A proline in a loop of the target, the first of a consecutive pair, sits against tyrosine and methionine side chains of the starting binder. The target is an N-acetyltransferase domain-containing protein, and the binder is a helical minibinder of 66 residues. All structures and outcomes here come from computation, not measurement.

Target sequence: MDQYFYYTSIDNPKAKRLRDALLYEYNHRYGTFYDKDGAAAEMDRYPPSAFSPPTGNFLLLMLDDEAIGGGAFKFYNKETAELKRIWVDENFRRQGLAVKILLELEQQAALQGYRQLYLTTGFRQPEAVGLYLKNNYTNLFDLQGDWEAYQHLPFEKDISHLMLKKNQNRVSGFSSPKQIIQNHHFINI

Starting binder: MTEEEKYLEEQKKLAIKVGDYAAKKFGKDYAYQYMNQFMQLYKLGLEAGFSPEEIFEAFIEYLEEK

A model of the two together, with the target as the first chain:
């Protein structure tokens, strides 16, 4: 059984489990609290291209042919990407998979030029709040305040330490970038 | 514009070219995969001291061989 990240479009058939699960969870937790049309309004707010290169991205965490988690980011501003669509299959929760997905998205956002991540979560998501705090995200709201009054609970994280750096000199035994391709394990489709 | 900003802007331009090439040769479904693979190679290539153009040309040759 093979676990791997799969970068694709959020409208890929392989992402259907993620889309359906997020729709269900949002409707189950919030109903029409945030929007009269419920979770569908949130899921439809951004076109698939918002979660695609060069400004966004989307990934699934696969176990063989099944998506067991995933997440995305989109453009927020020149320096900041916004995390969206974070999901882990309920049968695979509490195994560190959400952390694995966050770390991959952070690294990918830094590769695409972002210095910071931003996100919001709903006030009925205490497990998400715990996840972000434990992973060095900074809450932008009062943890001791009235979360329902805030409605959206924002976080941020500086990822500048992951950003691209050019070495001025050739530092490895490589004579061509082709040797890097040969020596690295790219995830295939 | 800083040196780092220059490399990031070039990455964006080259990644779009990779996506266009991959869509034409393999279909749109593969374009995102190869764009992401290119961005990973670009990071590793810059760290190894290669220029953006050297990295791009090597990746296109890699795709031509598939």
């Amino acid at each position: 059984m093979d676990q791997y990240f799969y970068y694709t479009s959020i409208d890929n058939p392989k992402a259907k489990r993620l889309r359906d699960a997020l729709l269900y969870e949002y409707n189950h937790r919030y109903g029409t609290f945030y929007d009269k049309d419920g979770a569908a309004a949130e899921m439809d707010r951004y076109p698939p291209s918002a979660f695609s290169p060069p400004t966004g991205n989307f990934l699934l965490l696969m176990l063989d042919d099944e998506a067991i988690g995933g997440g995305a980011f989109k453009f927020y501003n020149k320096e900041t990407a916004e995390l969206k669509r974070i999901w882990v299959d309920e049968n695979f929760r509490r195994q560190g998979l959400a952390v694995k997905i966050l770390l991959e998205l952070e690294q990918q956002a830094a590769l695409q030029g972002y210095r910071q991540l931003y996100l919001t979560t709903g006030f009925r998501q205490p497990e998400a709040v715990g996840l972000y705090l434990k992973n060095n995200y900074t809450n932008l709201f009062d943890l001791q305040g009235d979360w329902e009054a805030y409605q959206h609970l924002p976080f941020e994280k500086d990822i500048s330490h992951l950003m691209l750096k050019k070495n001025q000199n050739r530092v490895s035994g490589f004579s061509s970038p082709k040797q890097i391709i040969q020596n690295h394990h790219f995830i295939n489709i | 514009m800083t040196e780092e900003e220059k490399y990031l802007e070039e990455q964006k331009k080259l990644a779009i070219k990779v996506g266009d090439y991959a869509a034409k040769k393999f279909g749109k479904d593969y374009a995102y995969q190869y764009m992401n693979q290119f961005m990973q190679l670009y990071k590793l290539g810059l760290e190894a001291g290669f220029s953006p153009e050297e990295i791009f040309e090597a990746f296109i040759e890699y795709l031509e061989e598939k």

Each mutant is made from, and compared with, the parent, meaning the best design so far.

## Mutant 1: Leu8 to Tyr

Binder Leu8, in helix 1, rests against target loop residues Gly113 and Leu164. Should the binder carry Tyr here, its predicted affinity will rise sharply. Tyr8 hydrogen-bonds to the backbone of target Ala110 and Leu164 and adds packing with Gln112 and Met163. A large ring with a polar tip seems to suit this exposed backbone. This mutant becomes the parent.

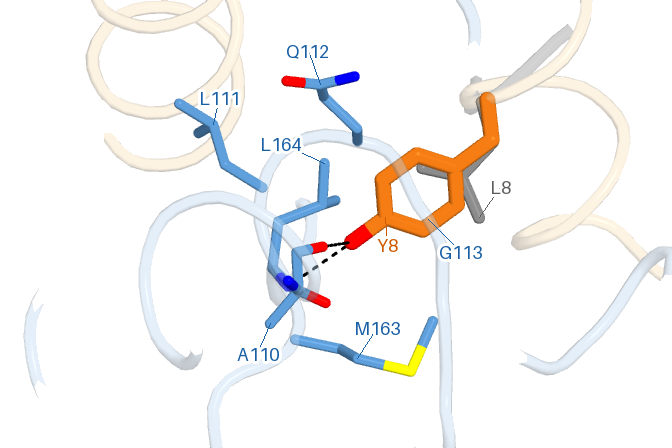
Leu8 to Tyr, with the old side chain gray, the new one orange, and target residues, including Ala110, Gly113 and Leu164, blue. Dashes in these pictures mark polar contacts in a single prediction; the discussion ignores those that don't recur across predictions.

## Mutant 2: Ala58 to Asp

Binder Ala58, in helix 3, touches target Pro177. Probably, Asp leaves the modelled binder holding about as tightly, so the parent stays. Asp58 keeps that contact and hydrogen-bonds to the backbone of target Lys178. The cost of drawing a carboxylate out of water may cancel the gain.

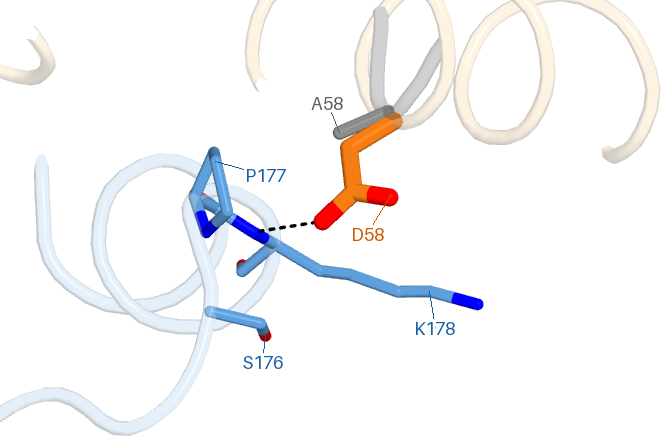
Ala58 to Asp, beside target Pro177 and Lys178.

## Mutant 3: Leu46 to Lys

Binder Leu46, in helix 2, lies against target Leu164 and Lys166 and shares a backbone hydrogen bond with Asn167. The Lys variant's affinity is estimated to be close to that of the parent, which is retained. Lys46 only grazes target Asn167, and the contacts do not explain why the losses cost so little.

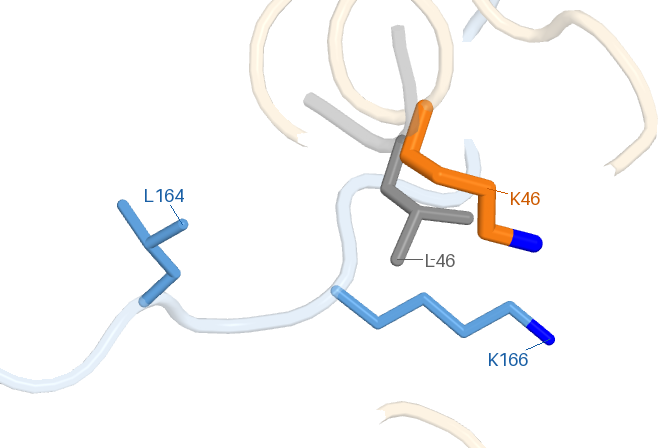
Leu46 to Lys, with target Leu164 and Lys166.

## Mutant 4: Leu46 to Glu

The same leucine, beside target Leu164 and Lys166, now becomes an acid. Binding-wise, the variant is predicted to be impaired, and it is dropped. Glu46 touches only target Lys166, while binder Tyr8 loses its bond to target Ala110 and its packing with Leu164. Lysine spared that packing, which may account for the difference.

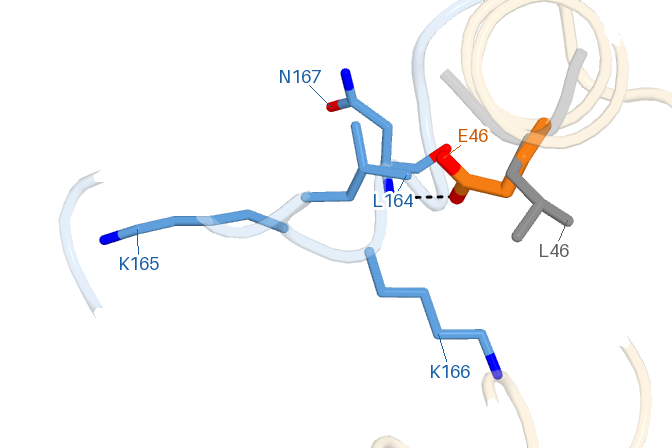
Leu46 to Glu, near target Leu164 through Asn167.

## Mutant 5: Gln11 to Lys

Binder Gln11, in helix 1, hydrogen-bonds to the backbone of target Leu111. With Lys, the binder is expected to bind far less tightly, so Gln stays. The bond survives, but binder Tyr8 loses its bond to target Ala110, and both it and binder Leu46 lose packing with target Leu164. A charge here may unsettle the surrounding patch.

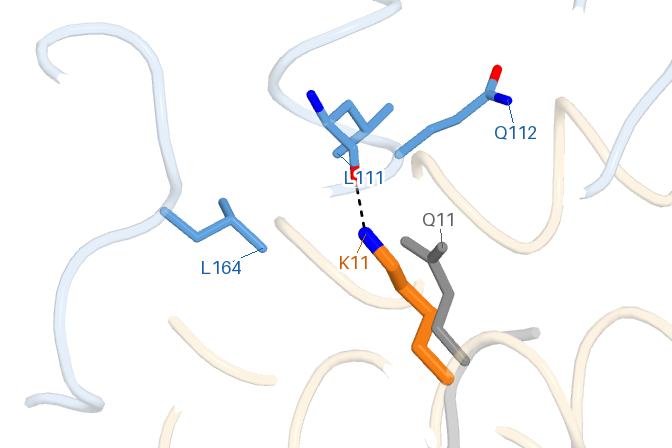
Gln11 to Lys, with target Leu111, Gln112 and Leu164.

## Mutant 6: Leu41 to Met

Binder Leu41, in helix 2, meets Ile180 and Ile181 on a target helix. Should the binder carry Met, its computed affinity will hold steady. Met41 also reaches target Pro177 and Phe186, but either hydrophobic side chain appears sufficient. The parent keeps Leu.

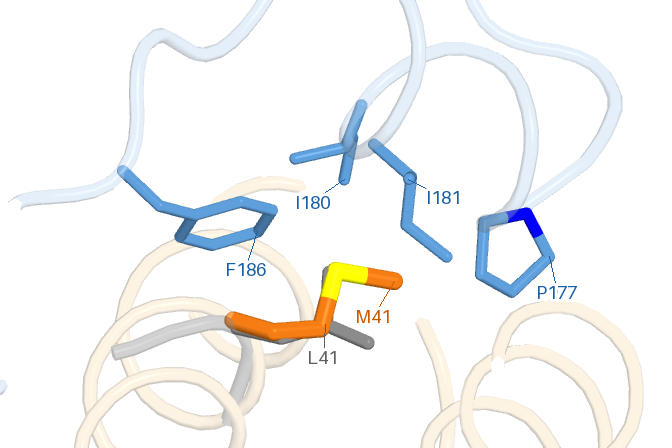
Leu41 to Met, among target Pro177, Ile180, Ile181 and Phe186.

## Mutant 7: Lys12 to Asn

Binder Lys12, in helix 1, leans on target Pro54. Asn probably leaves the modelled binder holding much less tightly, and is discarded. Asn12 still touches the proline, so the contacts offer no explanation. Lysine's long aliphatic stem or greater helix propensity may matter.

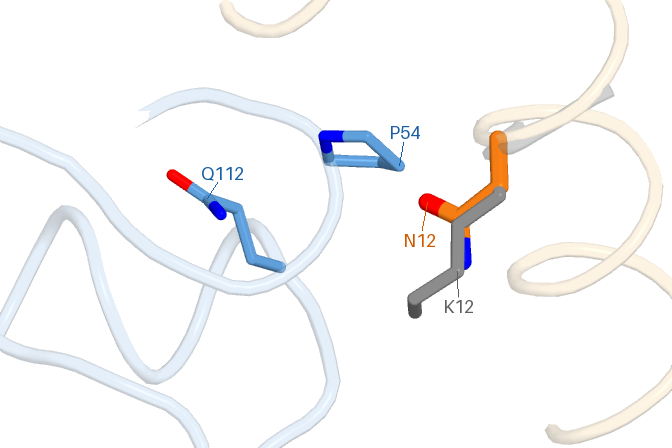
Lys12 to Asn, beside target Pro54 and Gln112.

## Mutant 8: Tyr8 to Glu

Binder Tyr8 bridges the backbones of target Ala110 and Leu164. The Glu variant's affinity is estimated to be far lower than the parent's. Glu8 retains only a contact with target Gly113, plausibly because it is shorter and cannot donate hydrogen bonds. Tyr stays.

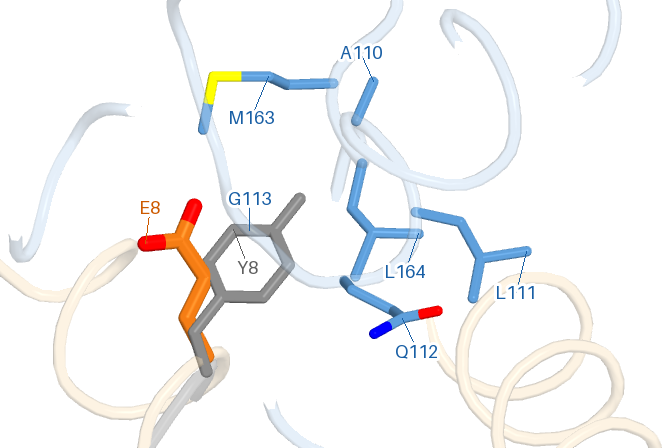
Tyr8 to Glu, with target Ala110, Gly113 and Leu164.

## Mutant 9: Tyr8 to Asn

A neutral amide now replaces the ring lying against target Gln112, Gly113, Met163 and Leu164. In predicted binding, this variant is severely impaired, and it is set aside. Asn8 likewise touches only target Gly113, suggesting that lost reach and ring surface matter more than charge.

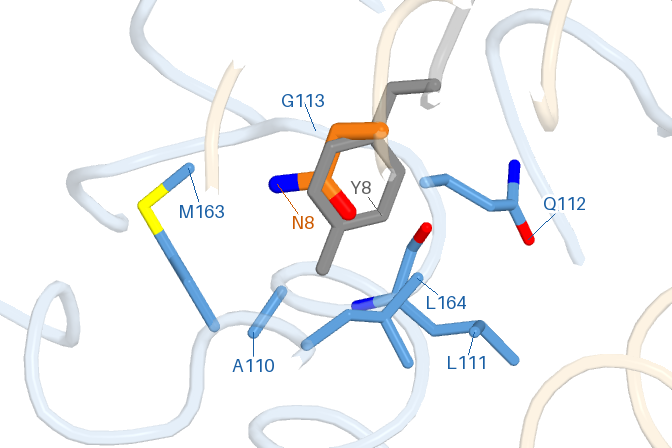
Tyr8 to Asn, with target Gln112, Gly113, Met163 and Leu164.

## Mutant 10: Gln11 to Arg

Binder Gln11, bonded to the backbone of target Leu111, gives way to a longer, basic residue. With Arg, the binder is expected to bind much more weakly, so the parent stands. Arg11 keeps the bond and adds another to the backbone of target Gln112, while binder Met39 loses target Leu111. Bulk or charge may outweigh the added bond.

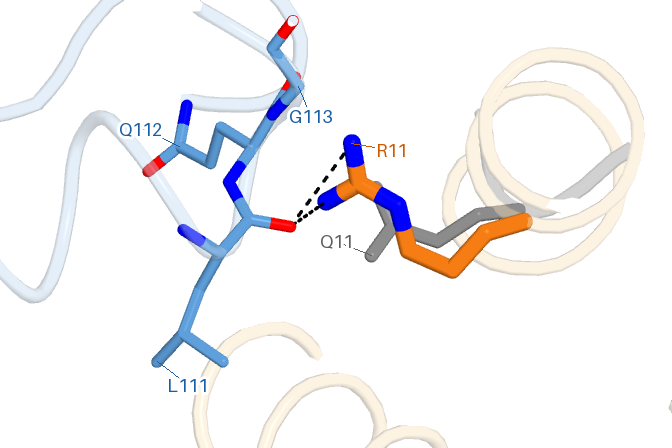
Gln11 to Arg, near target Leu111, Gln112 and Gly113.

## Mutant 11: Ala48 to Leu

Binder Ala48, ending helix 2, shares a backbone hydrogen bond with target Val171. Should the binder carry Leu, its predicted affinity will stay about level. Leu48 keeps the bond and nestles against target Val171, Phe174 and Ile180. Why this brings no benefit is unclear, and Ala is retained.

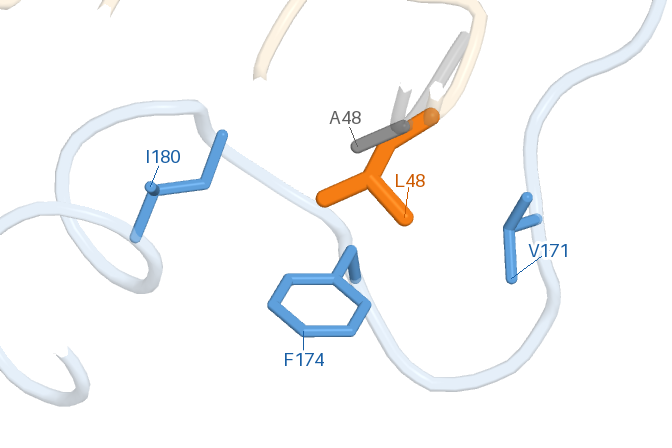
Ala48 to Leu, among target Val171, Phe174 and Ile180.

## Mutant 12: Asn36 to Tyr

Binder Asn36, in helix 2, touches target Tyr7 and hydrogen-bonds to target Asn57 and Gln108. Probably, Tyr leaves the modelled binder gripping more tightly. Tyr36 gives up those bonds and lies against target Tyr7 and Gln108, while binder Gln33 gains a bond to the backbone of target Tyr7. Aromatic packing and nearby adjustments may more than repay the loss. This mutant becomes the parent.

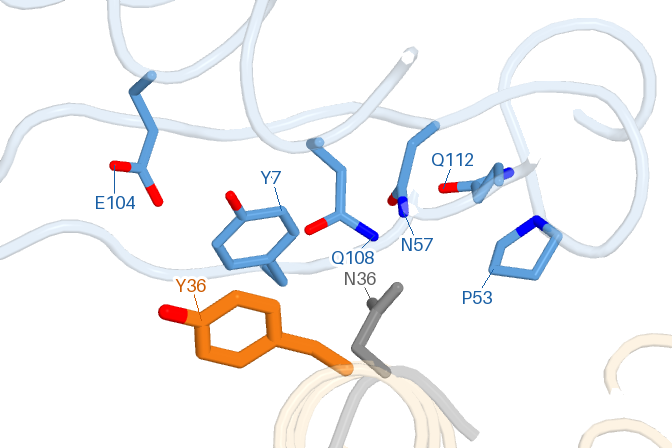
Asn36 to Tyr, with target Tyr7, Asn57 and Gln108.

## Mutant 13: Met39 to Tyr

Binder Met39, a turn further along helix 2, contacts target Pro53, Leu111 and Gln112. The Tyr variant's affinity is estimated to be higher than the parent's, and the substitution is carried forward. Tyr39 touches just target Pro53 and Gln112, so new partners are not the explanation. A rigid ring may fit the proline better than flexible methionine does.

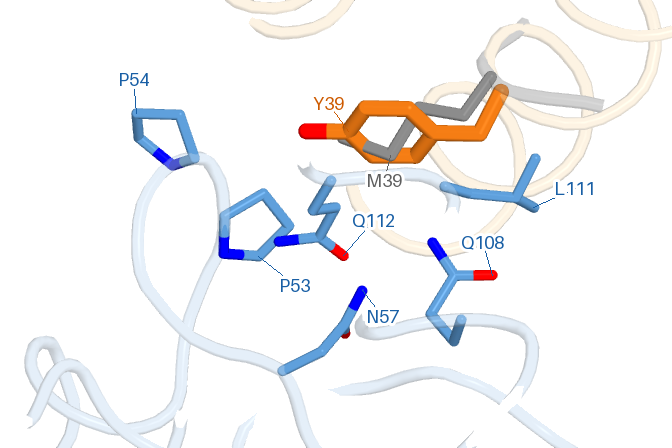
Met39 to Tyr, beside target Pro53, Leu111 and Gln112.

## Mutant 14: Gly49 to Asp

Binder Gly49, in the loop after helix 2, bonds through its backbone to target Lys166. Binding-wise, the Asp variant is computed to be essentially unchanged, and Gly stays. Asp49 merely brushes target Asn167, and binder Ala48 loses its bond to target Val171, suggesting that these loop bonds contribute little.

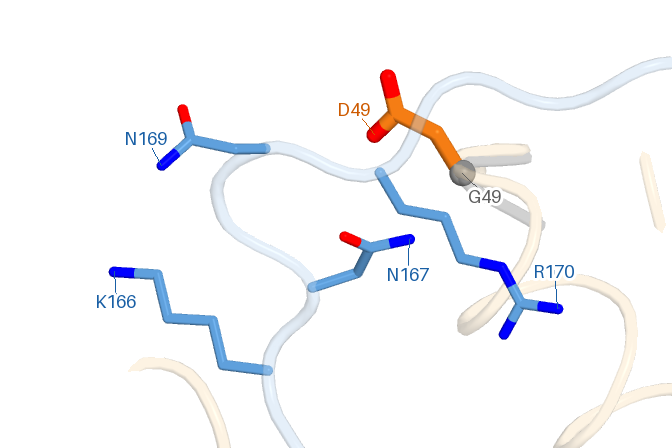
Gly49 to Asp, near target Lys166, Asn167 and Arg170.

## Mutant 15: Gln11 to Met

This substitution swaps the binder amide bonded to target Leu111 for a nonpolar chain of similar size. With Met, the binder is expected to bind far less tightly, so the parent is kept. Met11 contacts target Leu111 and Gln112 without the hydrogen bond. Taken with Lys and Arg, this suggests a need for a donor that is also neutral.

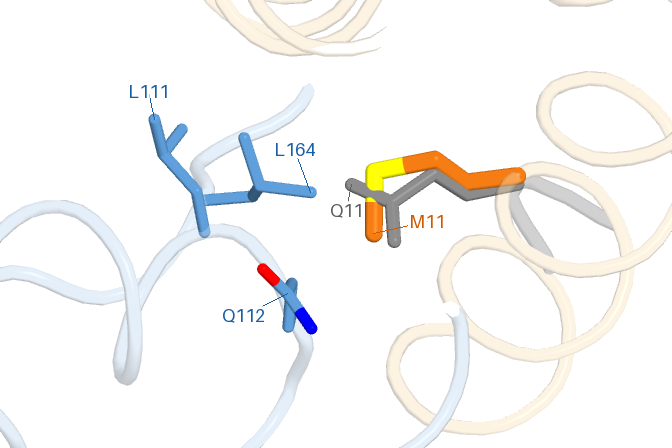
Gln11 to Met, with target Leu111, Gln112 and Leu164.

## Mutant 16: Lys43 to Val

Binder Lys43, in helix 2, spans target Leu111 and Leu164. Should the binder carry Val, its predicted affinity will fall. Val43 reaches only target Leu111, and binder Tyr8 loses its bond to target Ala110. A short, branched side chain seems unable to cover both leucines. Lys stays.

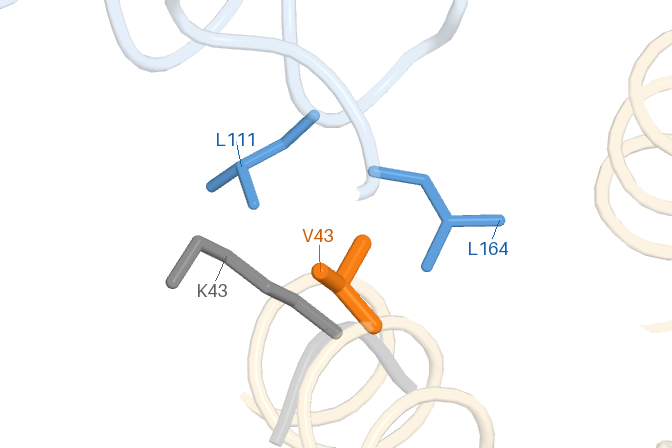
Lys43 to Val, beside target Leu111 and Leu164.

## Mutant 17: Leu44 to Ala

Binder Leu44, in helix 2, sits against target Ile180 and His184. Ala probably leaves the modelled binder holding about as tightly, and the parent is unchanged. Ala44 scarcely reaches either residue, implying that this packing is dispensable.

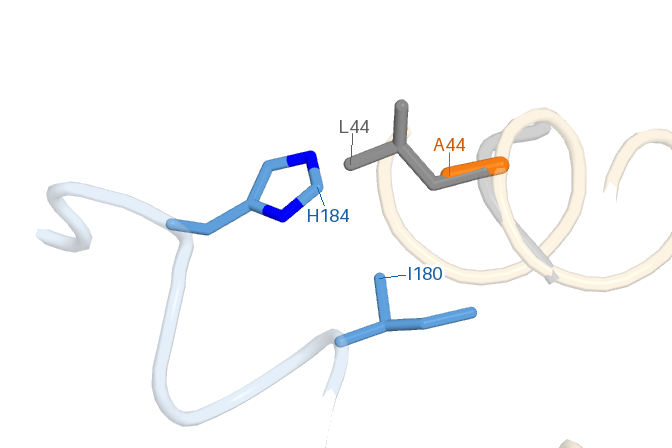
Leu44 to Ala, with target Ile180 and His184.

## The resulting design

The best design carries Leu8 to Tyr, Asn36 to Tyr and Met39 to Tyr. It is predicted to bind far better than the starting binder, and its interface is modelled with confidence.

Final binder: MTEEEKYYEEQKKLAIKVGDYAAKKFGKDYAYQYMYQFYQLYKLGLEAGFSPEEIFEAFIEYLEEK

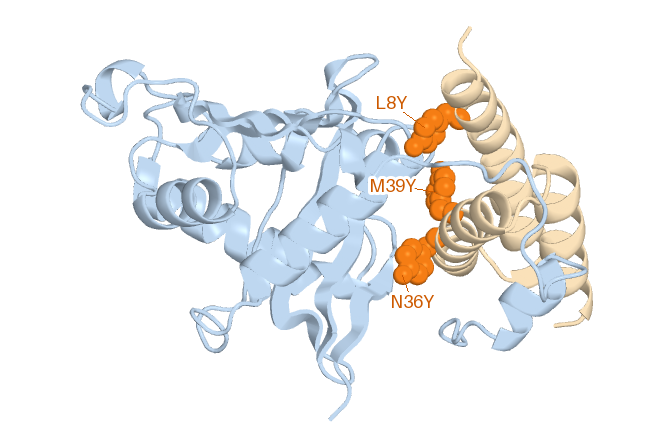
The final complex, with the target pale blue, the binder pale orange and the side chains that differ from the start as orange spheres.

## What this target wants

The predictions favor a binder anchored where the target's Ala110 to Gly113 stretch meets Leu164. That patch prefers tyrosine at binder position 8 to reach the backbone, neutral glutamine at 11 and a long side chain such as lysine at 43. Around target Tyr7, Pro53 and Pro54, they favor tyrosines at binder positions 36 and 39 and lysine at 12.

Binder positions 41, 44, 48, 49 and 58 tolerate the substitutions tried without benefit, as does 46 with lysine. The predictions argue against shorter polar residues at 8, basic or nonpolar replacements at 11, asparagine at 12, valine at 43 and glutamate at 46.